Interviewer: How does a nanobody grip a site that mixes greasy aromatic rings with charged loops? That is the problem posed by this DUF995 domain-containing protein from Burkholderiaceae.

Target: MIGVLLLAGAALAQTSPANKPIESTHRAGPNGLEGWIESYPFEDGQSYPTTLVIAQGRYVIRRIKGDPFVWRWMFWENGKQVAYQTGSLHFNLWCVLVDIPSGRELAHHDCYRELADDAPAWVKSLQDAR

Starting nanobody: QVQLVESGGGLVQPGGSLRLSCVASGFTSNDYLMNWFRQAPGKEREFVAGVRGVTGITYYADSVKGRFTVSRDDAKNTVYLQMNSLKPEDTGVYYCKRFDFTLLRVLWGQGTQVTVSS

This is the structural model for those sequences.
């Protein structure tokens, strides 16, 4: 399992690339939180979603880099946590749960296949988030 | 400066084997996805198999699991697709595609034809 600091992206938040990313619509969360996806333009003329950004007030508090992409995401537990899907377009899709205040990974779950009936609630909710 | 070149396609009977190569030149990092796609006439291009450069983890479409294997020779900057137990349904043009996250580039090779026919 990759360490929490790597998933939290603290070091990466200090090294913005020269090209400006395209931001998804910002989604409001509880307690003044908001989140959005940063997609970076590639030379093929398309942008690919690589980073989930969580902010509170006017300050970015988490930058979560996908492995290699970030797809669906949602706030969980009244904004104490964020859940997201990471992986490629075609294979290796993981659902990951992160504690927002600490940046620590709390859980992960294989999300490539159809979920079992006893899958955790946060996983099932994430698959419906869009 | 950067280039992907596929090779190794051909005509083979059902049950036969082929090994495709994708040679990547001009790249300097392992932060990539390298995927094989195929396209049959009149069909959309479909994912076949791939590898994540940083981890070496390989992945396969359900239709090829157990028959196809991705491998690498990093010294030659080459990704291989070993195709065994070939079926007529495997016929198509095979392309390698690279997402390079250091260069922020997506490249396709020109393709190599695979024909599985009696």
């Amino acid at each position: 399992m990759i360490g929490v600091l790597l998933l939290a992206g603290a070091a990466l938040a200090q090294t913005s690339p020269a090209n400006k990313p395209i931001e998804s619509t910002h989604r409001a969360g509880p307690n003044g939180l908001e989140g959005w996806i940063e997609s970076y333009p590639f030379e093929d003329g398309q942008s690919y979603p690589t980073t989930l950004v969580i902010a509170q007030g006017r300050y970015v508090i988490r930058r979560i880099k996908g492995d290699p992409f970030v797809w669906r995401w949602m706030f969980w537990e009244n904004g104490k946590q964020v859940a997201y899907q990471t992986g490629s377009l075609h294979f290796n899709l993981w659902c990951v749960l992160v504690d927002i205040p600490s940046g620590r990974e709390l859980a992960h779950h294989d999300c490539y296949r159809e979920l079992a009936d006893d899958a955790p609630a946060w996983v099932k909710s994430l698959q419906d988030a869009r | 400066q950067v280039q992907l070149v596929e090779s190794g396609g051909g005509l083979v009977q059902p049950g036969g084997s082929l090994r495709l190569s994708c040679v990547a030149s001009g790249f300097t990092s392992n932060d990539y996805l390298m995927n094989w796609f195929r396209q049959a006439p009149g069909k959309e291009r479909e994912f076949v198999a791939g590898v994540r450069g940083v981890t070496g983890i390989t992945y396969y479409a359900d239709s090829v699991k157990g028959r196809f294997t991705v491998s690498r020779d990093d010294a030659k900057n080459t990704v291989y697709l070993q195709m065994n137990s070939l079926k007529p349904e495997d016929t198509g043009v095979y392309y390698c595609k690279r997402f390079d996250f250091t260069l922020l580039r997506v490249l396709w090779g020109q393709g190599t034809q695979v024909t599985v026919s009696s």

Designer: It has to cover the rings while leaving polar groups a partner or access to water. Every structure and binding outcome here is predicted, and none is measured. Numbering runs sequentially along each chain, and each trial changes the template, the best nanobody so far.

Interviewer: The first trial is Y59L+F101V. Y59 in CDR2 lies against target F91 and N92, and F101 in CDR3 against target F42, P68 and F69. What happens to binding?

Designer: It likely drops sharply, and no reliable complex emerges. Losing ring surface may be responsible, but the two changes can't be separated.

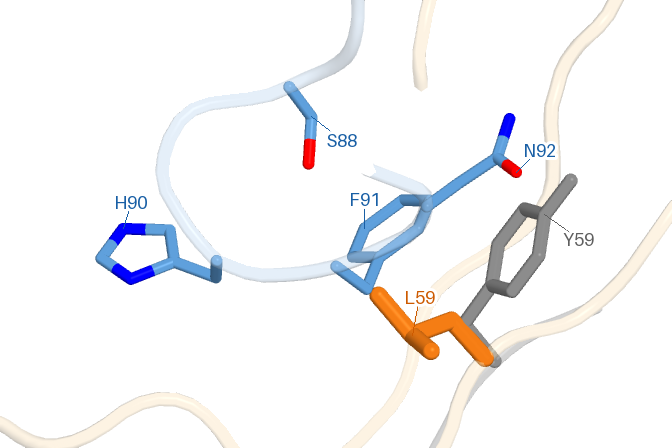
Y59L overlaid on the earlier pose near target S88, H90, F91 and N92, with the old side chain gray, the new orange and target residues blue. These views use one predicted model apiece and draw its polar contacts as dashes; the text follows the consensus of the predictions, so the two can differ.

Interviewer: Any benefit from Y59F, at that same contact with target F91 and N92?

Designer: No predicted benefit or harm. Phenylalanine keeps both contacts, so the hydroxyl seems dispensable here. The template keeps tyrosine.

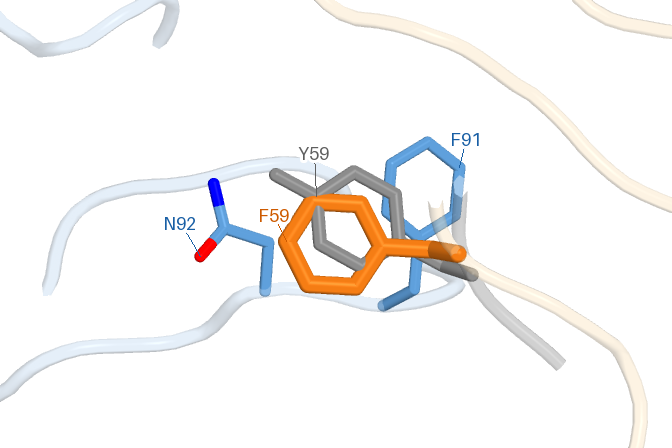
Y59F beside target F91 and N92.

Interviewer: V106 in CDR3 touches target F42, D44 and Y48. Summarise the consequence of V106H.

Designer: Greatly reduced predicted binding, with no dependable pose. In this template, the larger, polar ring may be hard to accommodate.

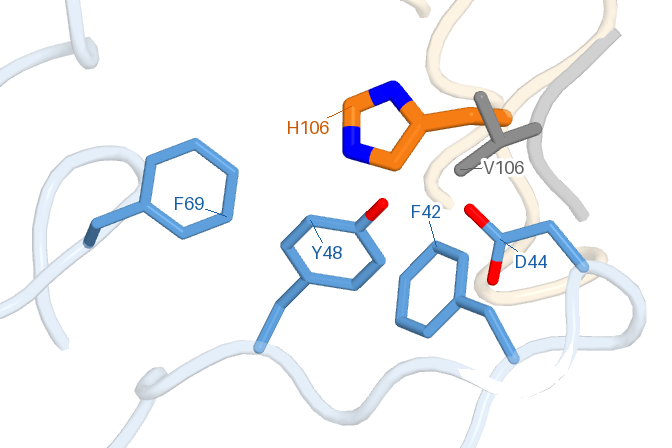
V106H overlaid on the earlier pose near target F42, D44, Y48 and F69.

Interviewer: R105 in CDR3 forms a salt bridge with target E43. What happens with R105K?

Designer: Binding likely stays put. Lysine preserves the bridge, suggesting either positive side chain serves. Arginine stays.

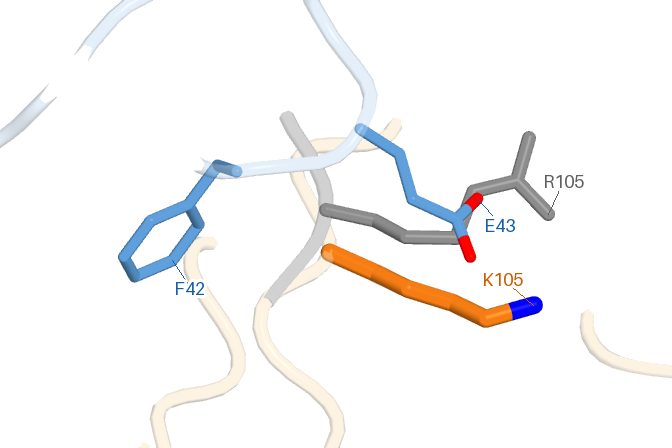
R105K near target F42 and E43.

Interviewer: Does V106Y offer anything over valine against target F42, D44 and Y48?

Designer: No, it's a large predicted liability, leaving no credible pose. Tyrosine may crowd the spot where valine fits.

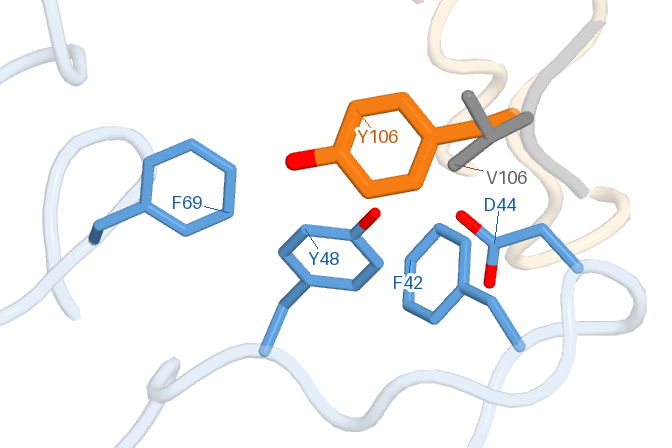
V106Y overlaid on the earlier pose near target F42, D44, Y48 and F69.

Interviewer: F99 in CDR3 rests on target Y48 and F69. How would you sum up F99M?

Designer: Enhanced predicted binding, so M99 joins the template. It touches the same partners, and its flexible, nonpolar chain may settle between their rings more easily.

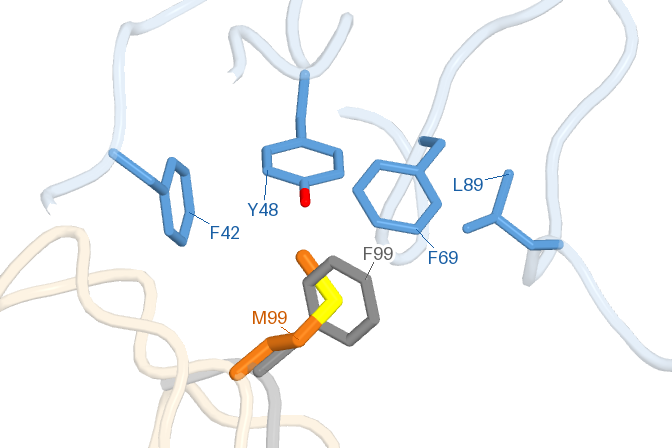
F99M among target F42, Y48, F69 and L89.

Interviewer: F101 now contacts target F42, T50, P68 and F69. Where does binding go with F101R?

Designer: Steeply down, in the prediction, with no trustworthy pose. Burying a charge in this mostly nonpolar patch is probably costly.

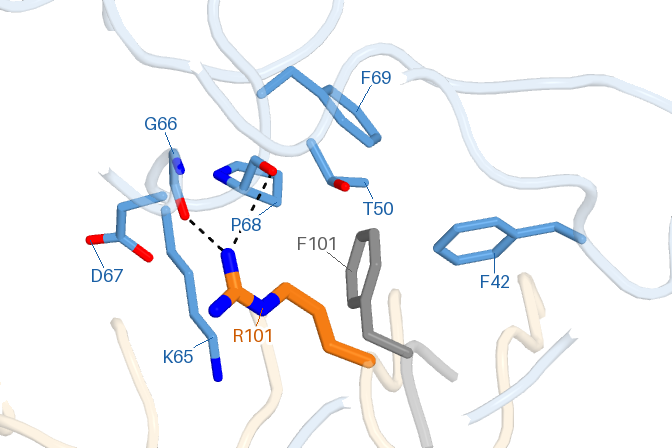
F101R with target F42, T50, K65, G66, D67, P68 and F69.

Interviewer: D31 in CDR1 has no stable contact with the target. Any benefit from D31Q?

Designer: None, it's a predicted liability. Glutamine finds no lasting partner either, so contacts don't explain it. Losing a longer-range attraction to target K65 is one possibility.

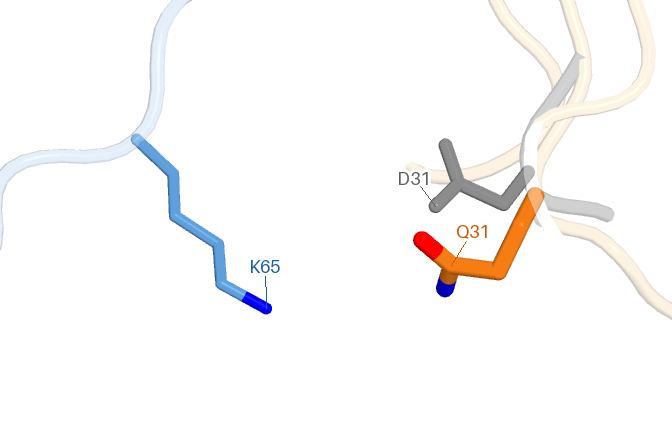
D31Q and target K65.

Interviewer: Y59D replaces the ring lying against target F91 and N92. What's the consequence?

Designer: Essentially unaltered predicted binding. Aspartate touches F91 but loses N92, suggesting a ring isn't essential here. Y59 remains.

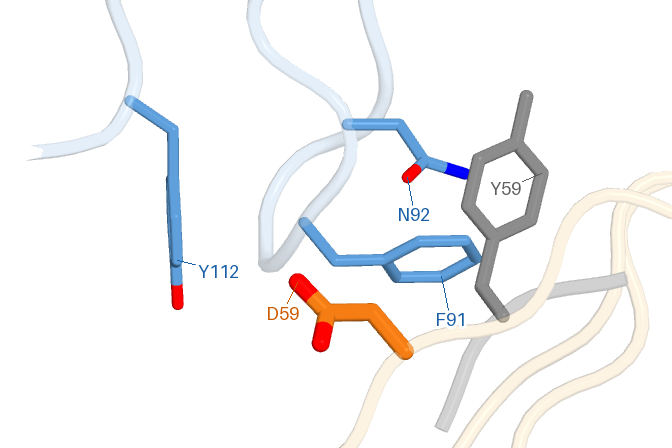
Y59D near target F91, N92 and Y112.

Interviewer: R52 in CDR2 makes a salt bridge with target D67 and leans on target P68. What happens with R52H?

Designer: Binding likely falls a long way, and the pose becomes uncertain. Shorter and mostly neutral, histidine probably can't replace this template's bridge to D67.

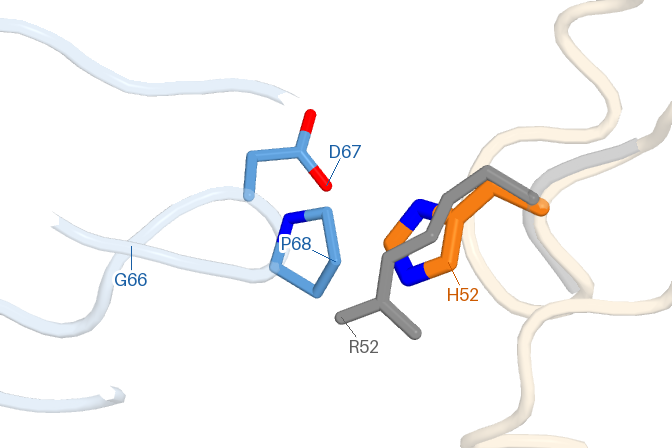
R52H overlaid on the earlier pose near target G66, D67 and P68.

Interviewer: Is D31Q+Y59W any help? D31 lacks a steady partner, while Y59 meets target F91 and N92.

Designer: No, predicted binding is weaker. Tryptophan keeps those contacts and Q31 makes none that last, while nanobody F37 and F47 lose touch with target H90. D31Q is already unfavorable alone, so the loss can't be pinned on tryptophan.

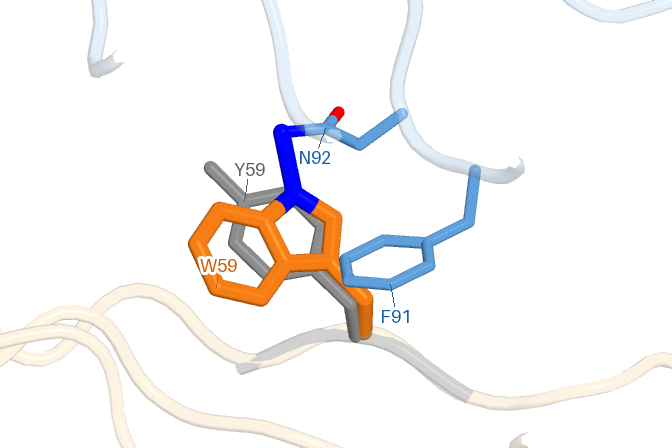
Y59W by target F91 and N92, with the old binder overlaid on the new pose.

Interviewer: I57 in CDR2 has no regular target contact, and V106 sits against target F42, D44 and Y48. Summarise I57R+V106H.

Designer: Enhanced predicted binding, and both changes enter the template. R57 forms a salt bridge with target D67. H106 packs against target F42 and Y48 and hydrogen-bonds to D44, Y48 and the E43 backbone, although nanobody R105 loses its bridge to E43.

Interviewer: Yet V106H fares badly earlier.

Designer: That variant has neither M99 nor R57. Perhaps methionine makes room, or arginine steadies the pose. Neither change in this pair can take sole credit.

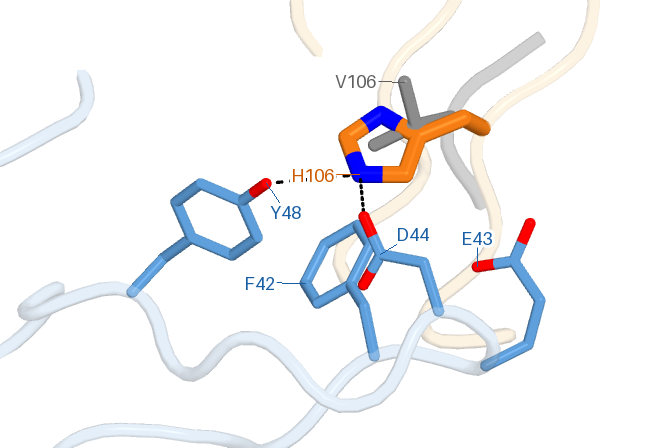
V106H with target F42, E43, D44 and Y48.

Interviewer: In CDR3, T102 makes a backbone hydrogen bond with target A18. L104 makes one with target E43 and touches P17, A18, N19, Y40 and F42. What happens with T102R+L104V?

Designer: Binding likely goes down. R102 has no persistent contact. V104 keeps the backbone bond, N19 and F42, but loses P17, A18 and Y40. Either change could loosen the loop's hold, and neither is kept.

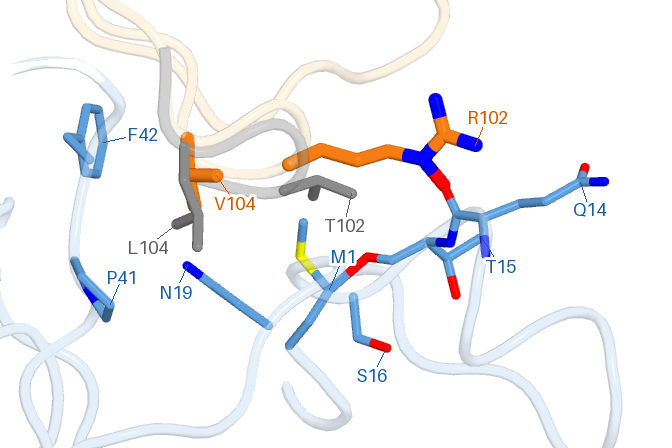
L104V and T102R near target M1, Q14, T15, S16, N19, P41 and F42.

Interviewer: R52 still bridges to target D67 and touches P68, and now lies near the positive target K65. Any benefit from R52Y?

Designer: Yes, a predicted benefit, and it is carried forward. Tyrosine packs against D67 and P68 and hydrogen-bonds to K65, while nanobody R57 gains contact with target W94. With R57 pairing with D67, position 52 can probably shed its charge and the repulsion from K65. The R52H variant has no such backup.

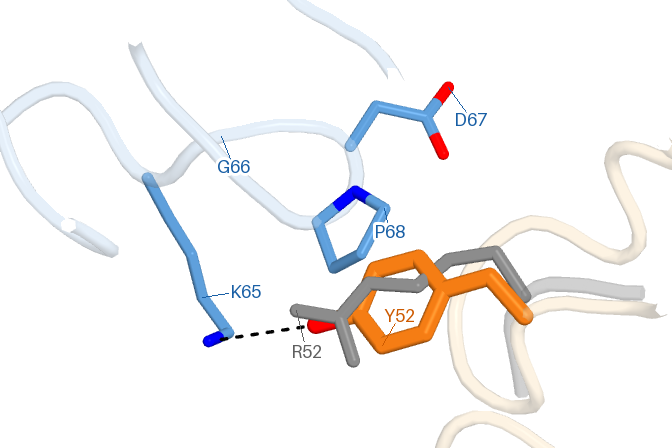
R52Y beside target K65, G66, D67 and P68.

Interviewer: L33 in CDR1 touches target F69. What's the consequence of L33Y?

Designer: Predicted binding is about the same. Tyrosine reaches target P68 and S88 as well as F69, but the wider contact brings no evident gain, so leucine stays.

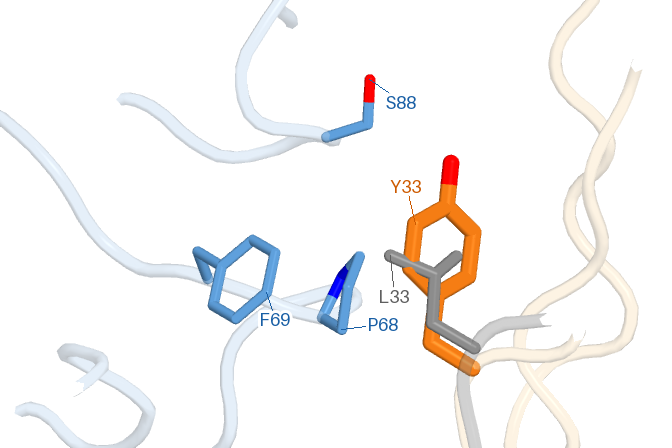
L33Y with target P68, F69 and S88.

Interviewer: Which design comes out best overall?

Designer: The one carrying R52Y+I57R+F99M+V106H. It is predicted to bind far better than the start, with a confidently modelled interface.

Final nanobody: QVQLVESGGGLVQPGGSLRLSCVASGFTSNDYLMNWFRQAPGKEREFVAGVYGVTGRTYYADSVKGRFTVSRDDAKNTVYLQMNSLKPEDTGVYYCKRMDFTLLRHLWGQGTQVTVSS

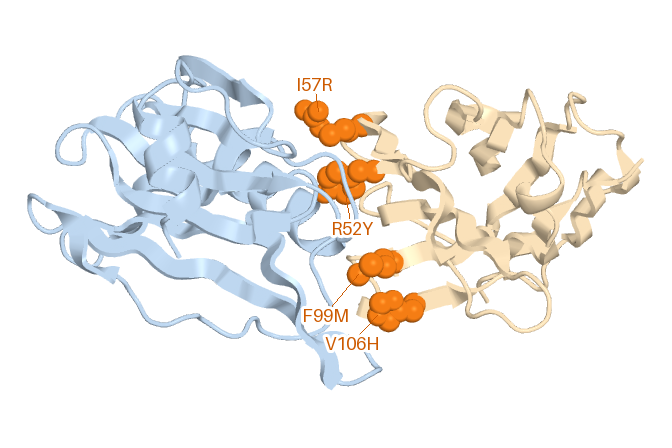
The whole final complex, with the target pale blue, the binder pale orange and side chains that differ from the start as orange spheres.

Interviewer: So what does this target want from a binder?

Designer: The predictions favor nonpolar cover for target F42, Y48, P68 and F69, centered on a flexible methionine at nanobody position 99 and a phenylalanine at 101. Alongside, T102 and L104 hold the target through backbone hydrogen bonds, with leucine adding broad packing. Histidine at 106 suits the polar edge at target D44 and Y48, but is favored only in the company of M99 and R57.

Around target D67 and K65, they favor complementary partners: arginine at 57 for D67, a neutral, hydrogen-bonding tyrosine at 52, and aspartate at 31, which forms a salt bridge with K65 in the final model. Positions 33, 59 and 105 tolerate the single changes tried.

They disfavor arginine at 101, tyrosine in place of V106 in the starting design, neutralizing D31, combining arginine at 102 with a shorter residue at 104, and leaving target D67 without a positive partner.